A binder at this site on a GNAT family acetyltransferase from Cyanophyceae has to cover nonpolar side chains without stranding the polar groups among them. Helices, strands and loops together present aromatic rings, alanines, proline and leucine, interspersed with histidine, glutamate, glutamines and backbone groups that need hydrogen-bond partners once water is displaced.

The target sequence is: MVTIRPFQTQDIPAIAQLFHDTVHTINAQDYSPAQLRAWAPDDLYFRDWETRCHACFTYIAEEDTQILGFAELSPAGHIGCFYCHKDHQRRGIGRQLYQALLAQADQLQLSTLTVEASITAKPFFAALGFRILQAQQVQRHQQTLTNYRMIKQLR

The starting binder is a nanobody (VHH): EVQLVESGGRLVRTGGSLRLSCAASGFTSSIEYMGWFRQAPGKEREVVAAINWGKGSTWHADFVKGRFTISRDNAKNTVYLQMNSLKPEDTAVYYCAATARTPLPVLKIYWGQGTQVTVSS

Every structure here, and every gain, loss or lack of change, is estimated by computation rather than measured. Each mutant is made from the best design so far, the incumbent, and compared with it. Residues are numbered sequentially along each chain, not by an antibody scheme.

V106W puts a large indole in the binder's CDR3, where valine rests against the target's helical residues A103 and Q104. The mutant is expected to be a weaker binder than the starting design. It cannot be placed reliably on the target, so its contacts are unknown, but tryptophan is probably too bulky to lie this close to the helix.

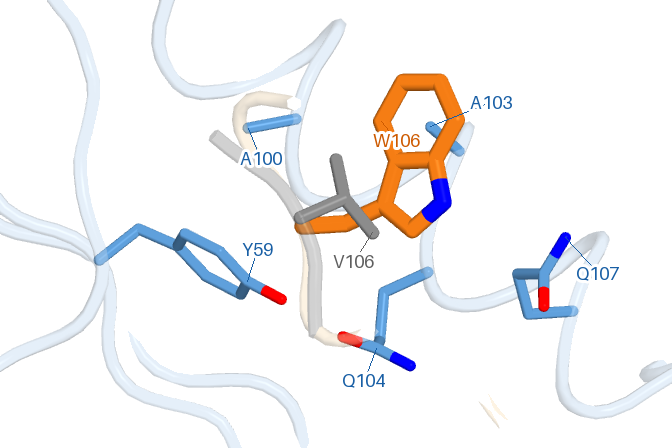
V106W is shown near target Y59, A100, A103, Q104 and Q107, with the old side chain in gray, the new one in orange and target residues in blue. Only one of the repeated predictions is pictured each time, with dashes for its possible hydrogen bonds; only those that persist from model to model count as bonds in the text.

L107Y changes the next CDR3 residue, a leucine that contacts target P6 and F57 while its backbone hydrogen-bonds to Y59. A weaker binder is expected, and leucine stays. No dependable binding arrangement emerges. The longer, rigid ring may fit poorly in the space that leucine fills.

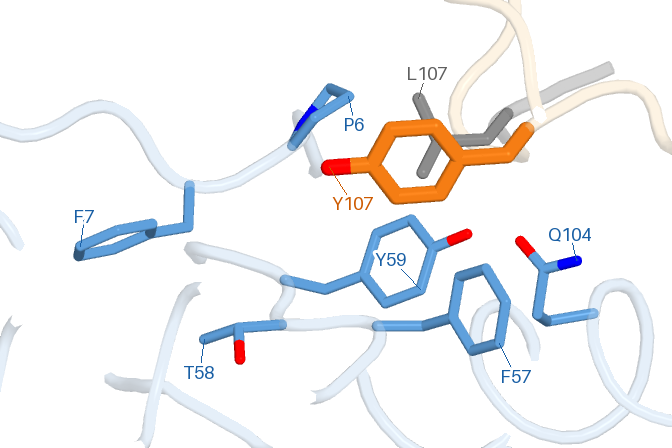
L107Y is shown with target P6, F57, Y59 and Q104.

In CDR2, W59F shrinks a binder aromatic that lies against target P75. This mutant is expected to bind about as well as the incumbent and is not carried forward. Phenylalanine only grazes target A55, which suggests that the contact between tryptophan and P75 is not essential in this design.

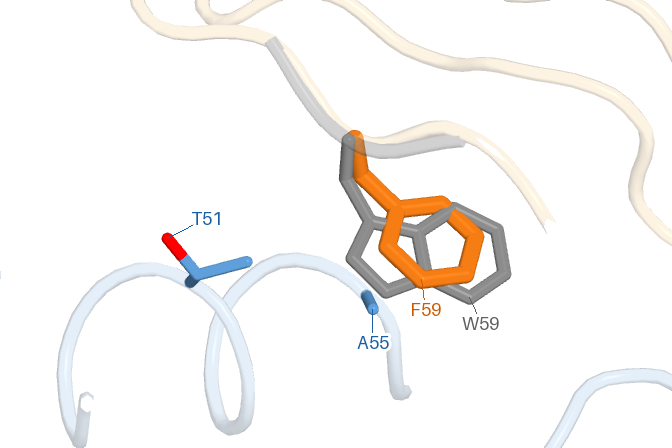
W59F appears beside target T51 and A55, with the old binder superimposed on the new pose.

L107E places a carboxylate where the binder's leucine meets target P6 and F57. The result is expected to be a weaker binder, and its position on the target is uncertain. A likely reason is the cost of stripping water from a charge next to nonpolar rings that offer it little in return.

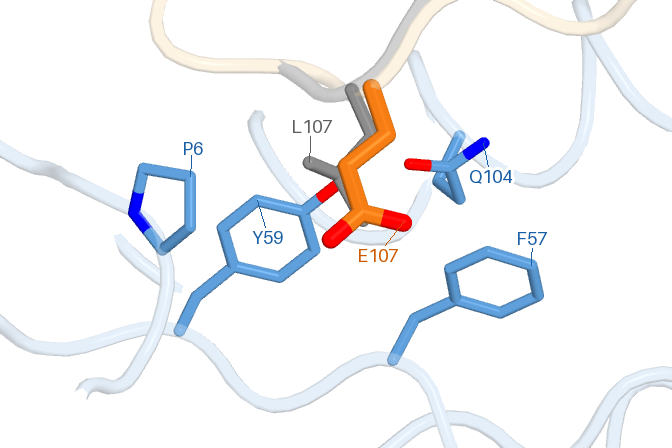
Target P6, F57, Y59 and Q104 are drawn around L107E.

P105W replaces a CDR3 proline that makes only glancing contact with target I4, P6 and Y59. Binding is expected to be weaker, so proline is retained. The modelled complex is too uncertain to interpret. Tryptophan may lack room, or the loop may depend on the backbone restraint that proline supplies.

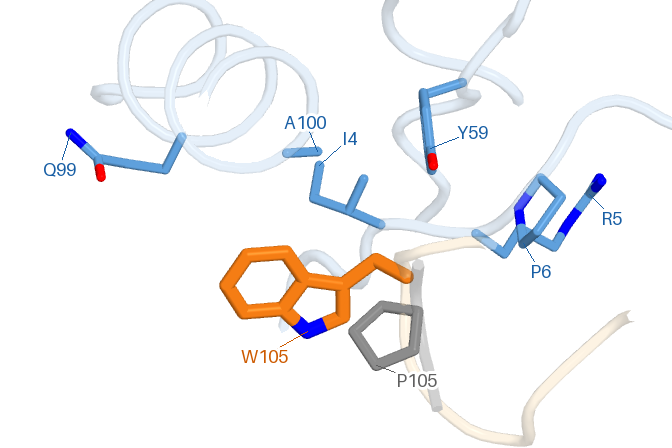
P105W is shown near target I4, P6, Y59 and A100.

Further along CDR3, I109Y substitutes a phenol ring for an isoleucine that sits against target Q107 and L108. The mutant is expected to be a weaker binder than the incumbent. It has no well-defined placement, possibly because a long aromatic side chain crowds the helix.

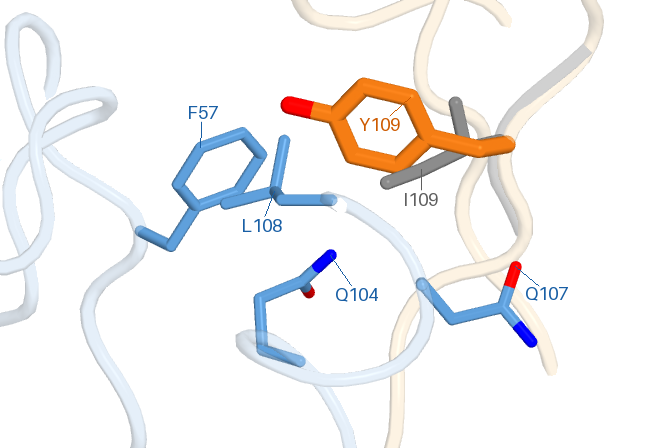
I109Y is overlaid on the earlier design's pose, with target F57, Q104, Q107 and L108.

R101H exchanges a CDR3 arginine, which brushes target P6, F7 and Q8, for a shorter and mostly neutral residue. Expected binding is essentially unchanged, and the incumbent keeps arginine. Histidine settles against P6, so the length and charge of arginine seem to matter little here.

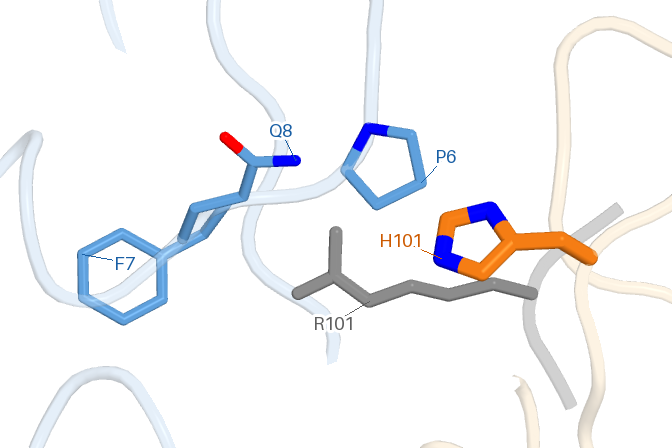
R101H is drawn alongside target P6, F7 and Q8.

N52T alters a CDR2 asparagine that both touches target H54 and hydrogen-bonds to it. This mutant is expected to be a weaker binder, and no trustworthy complex is obtained. Threonine can also form hydrogen bonds, but its shorter, branched side chain probably cannot reproduce the reach and direction of the amide.

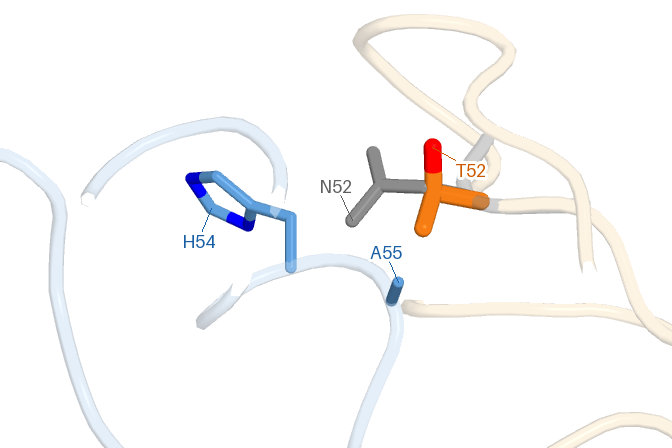
N52T is shown next to target H54 and A55.

S57V, also in CDR2, replaces a serine that has no persistent contact with the target. The mutant is expected to be a far stronger binder and becomes the incumbent. Valine nestles against target T51, H54 and A55, and elsewhere binder V106 gains contact with target A100. The likely benefit is that a compact nonpolar group covers a stretch of helix that the small, polar serine leaves unused.

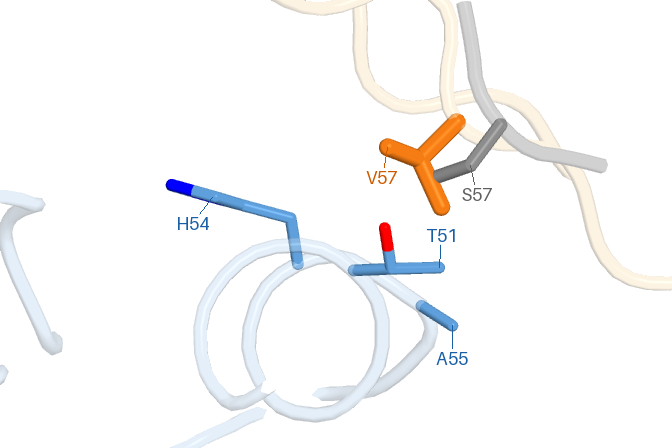
S57V is shown with target T51, H54 and A55.

With V57 in place, L107V shortens the CDR3 leucine, which touches target P6 and F57 and now makes backbone hydrogen bonds to Y59 and Q104. A far weaker binder is expected. The mutant finds no reliable seat on the target. Nonpolar character alone appears insufficient: valine branches closer to the backbone and may fall short of the surface that leucine reaches.

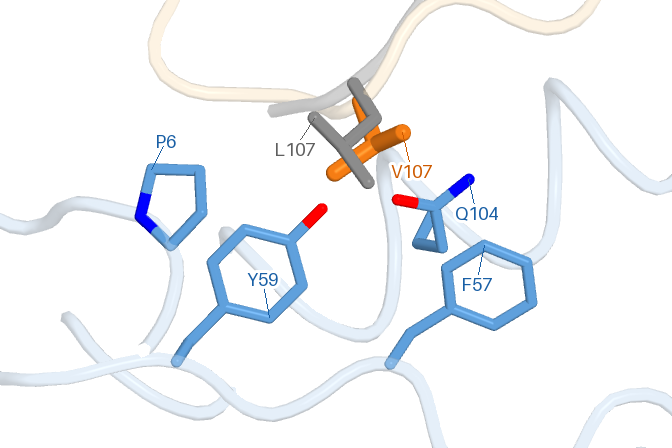
L107V appears among target P6, F57, Y59 and Q104.

K55L removes the charge from a CDR2 lysine that forms a salt bridge with target E50 and leans on H54. The mutant is expected to be a weaker binder and is set aside. Leucine still touches E50 and H54, and binder R101 gains a hydrogen bond to the backbone of target F7. The salt bridge is gone, but that need not be the cause; a nonpolar side chain may simply be ill suited to these polar surroundings.

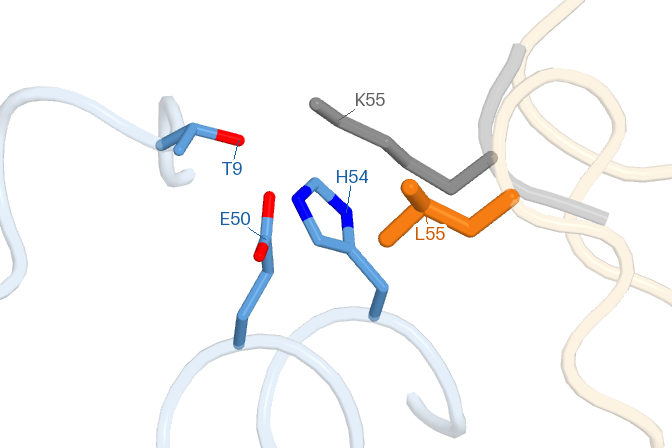
K55L is drawn with target T9, E50 and H54.

I109H introduces an imidazole where the binder's isoleucine contacts target Q107 and L108 and makes a backbone hydrogen bond to Q107. Weaker binding is expected, leaving the incumbent in place. Histidine keeps those interactions, but others shift. Binder A50 and W111 gain contact with target P75 and Q109, respectively, and binder N52 bonds to the backbone of target H54. Meanwhile binder F37 and V106 lose target L108 and A100, and binder L107 loses its backbone bond to target Q104. Accommodating the ring may disturb the seating of CDR3.

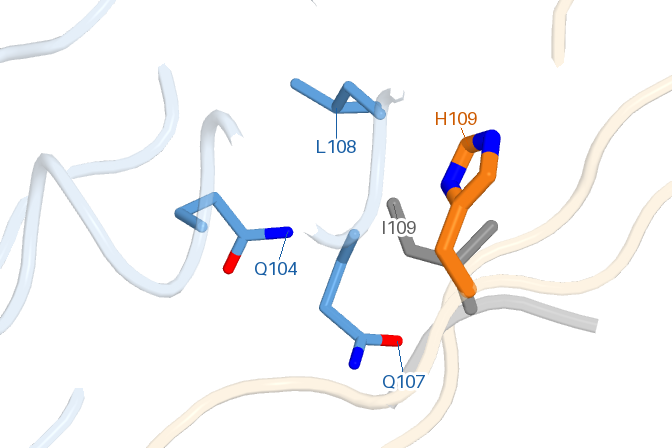
I109H is shown beside target Q104, Q107 and L108.

I109V trims a carbon from the same isoleucine, again at its contact with target Q107 and L108. This mutant is expected to be a stronger binder and takes over as the incumbent. Valine preserves those contacts and the backbone hydrogen bond, while the binder's framework residue W111 comes against target Q109. Taken with tyrosine and histidine, this suggests that a small aliphatic residue lets the surfaces meet more comfortably. The W111 contact alone is no guarantee, since it also appears with histidine.

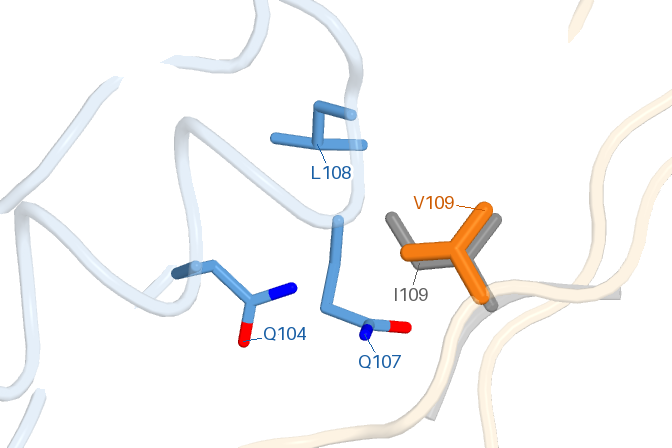
Target Q104, Q107 and L108 are drawn around I109V.

On the design carrying V57 and V109, T99A removes the hydroxyl and methyl groups of a CDR3 threonine that abuts target F57. A stronger binder is expected, and the substitution is carried forward. Alanine still touches F57, while binder R101 and L107 lose contact with target P6. The contacts do not explain the gain, although a plain methyl group may suit the aromatic ring better than a larger, partly polar side chain.

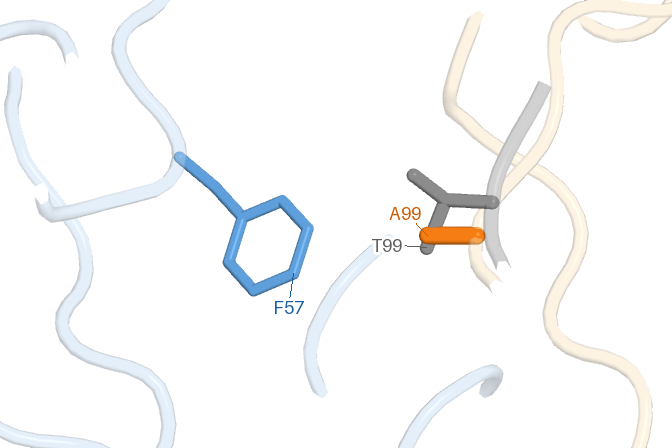
T99A is shown with target F57.

K55E reverses the charge of the CDR2 lysine that pairs with target E50 and touches H54. The mutant is expected to be a comparable binder, and lysine is kept. Glutamate maintains the H54 contact while bringing its negative charge close to E50. This tolerance argues against an essential salt bridge. Polarity may matter more than the sign of the charge, though leucine was assessed on an earlier incumbent.

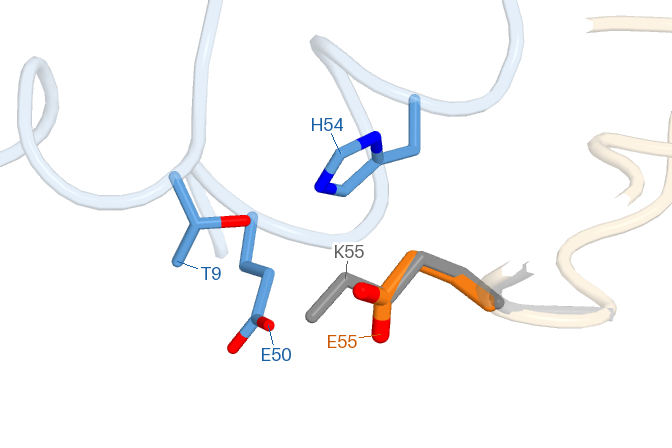
K55E appears near target T9, E50 and H54.

L104H replaces a CDR3 leucine that makes no lasting contact with the target. No appreciable change in binding is expected, and the substitution is not adopted. Histidine likewise fails to engage the target, although binder R101 regains contact with target P6. The side chain at 104 probably contributes little to the interface.

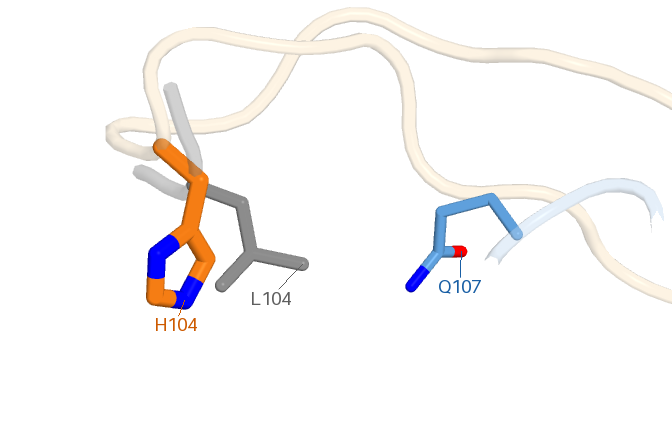
L104H is drawn with target Q107.

L107G removes the side chain of the binder leucine that rests on target F57 and bonds through its backbone to Y59 and Q104. The mutant is expected to be a weaker binder than the incumbent. Glycine only skims target Y59, Q104 and Q107, and both the F57 contact and the hydrogen bonds disappear. The leucine side chain therefore seems to help hold its own backbone in position for bonding.

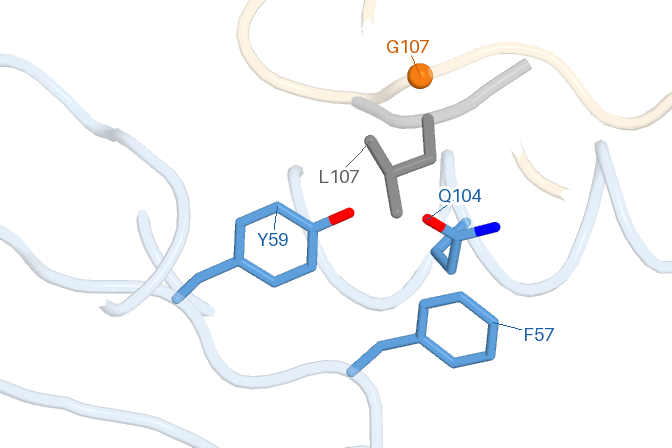
L107G is shown with target F57, Y59 and Q104.

The best design of the series combines S57V, T99A and I109V. It is expected to be a far stronger binder than the starting design, and its interface is modelled with confidence.

Its sequence is: EVQLVESGGRLVRTGGSLRLSCAASGFTSSIEYMGWFRQAPGKEREVVAAINWGKGVTWHADFVKGRFTISRDNAKNTVYLQMNSLKPEDTAVYYCAAAARTPLPVLKVYWGQGTQVTVSS

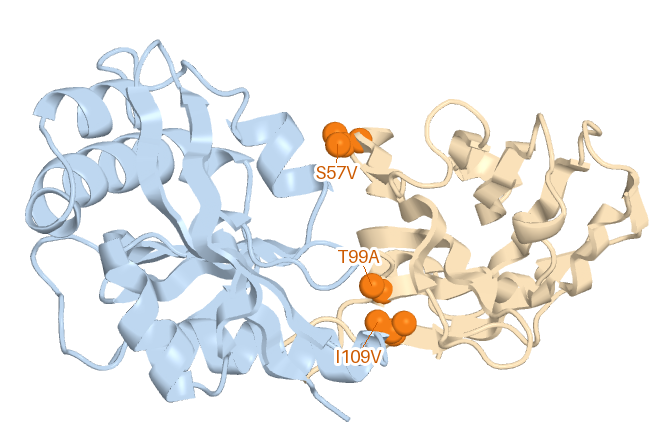
The whole final complex shows the target in pale blue and the binder in pale orange, with the side chains changed by S57V, T99A and I109V as orange spheres.

The predictions favor a binder that covers this site with closely fitted aliphatic side chains. In CDR2, that means a compact nonpolar residue such as valine at 57, against target T51, H54 and A55. In CDR3, it means alanine at 99 and leucine at 107 against target F57, with valines at 106 and 109 along the target helix from A100 to L108. Leucine at 107 is preferred over every alternative tried, and its backbone bonds to target Y59 and Q104.

Around these, the favored design meets target H54 with hydrogen bonds from binder N52 and Y33. Binder V47, A50 and W59 cover target P75, and framework E44 and R45 bond to target S111 and Q109. Of these supporting positions, only 52 and 59 are varied, with asparagine preferred to threonine at 52 and either aromatic accepted at 59. Binder positions 101 and 104 tolerate histidine, and 55 accepts either charge. The predictions disfavor bulky rings at binder positions 105, 106, 107 and 109, a negative charge or shortened side chain at 107, and leucine at 55.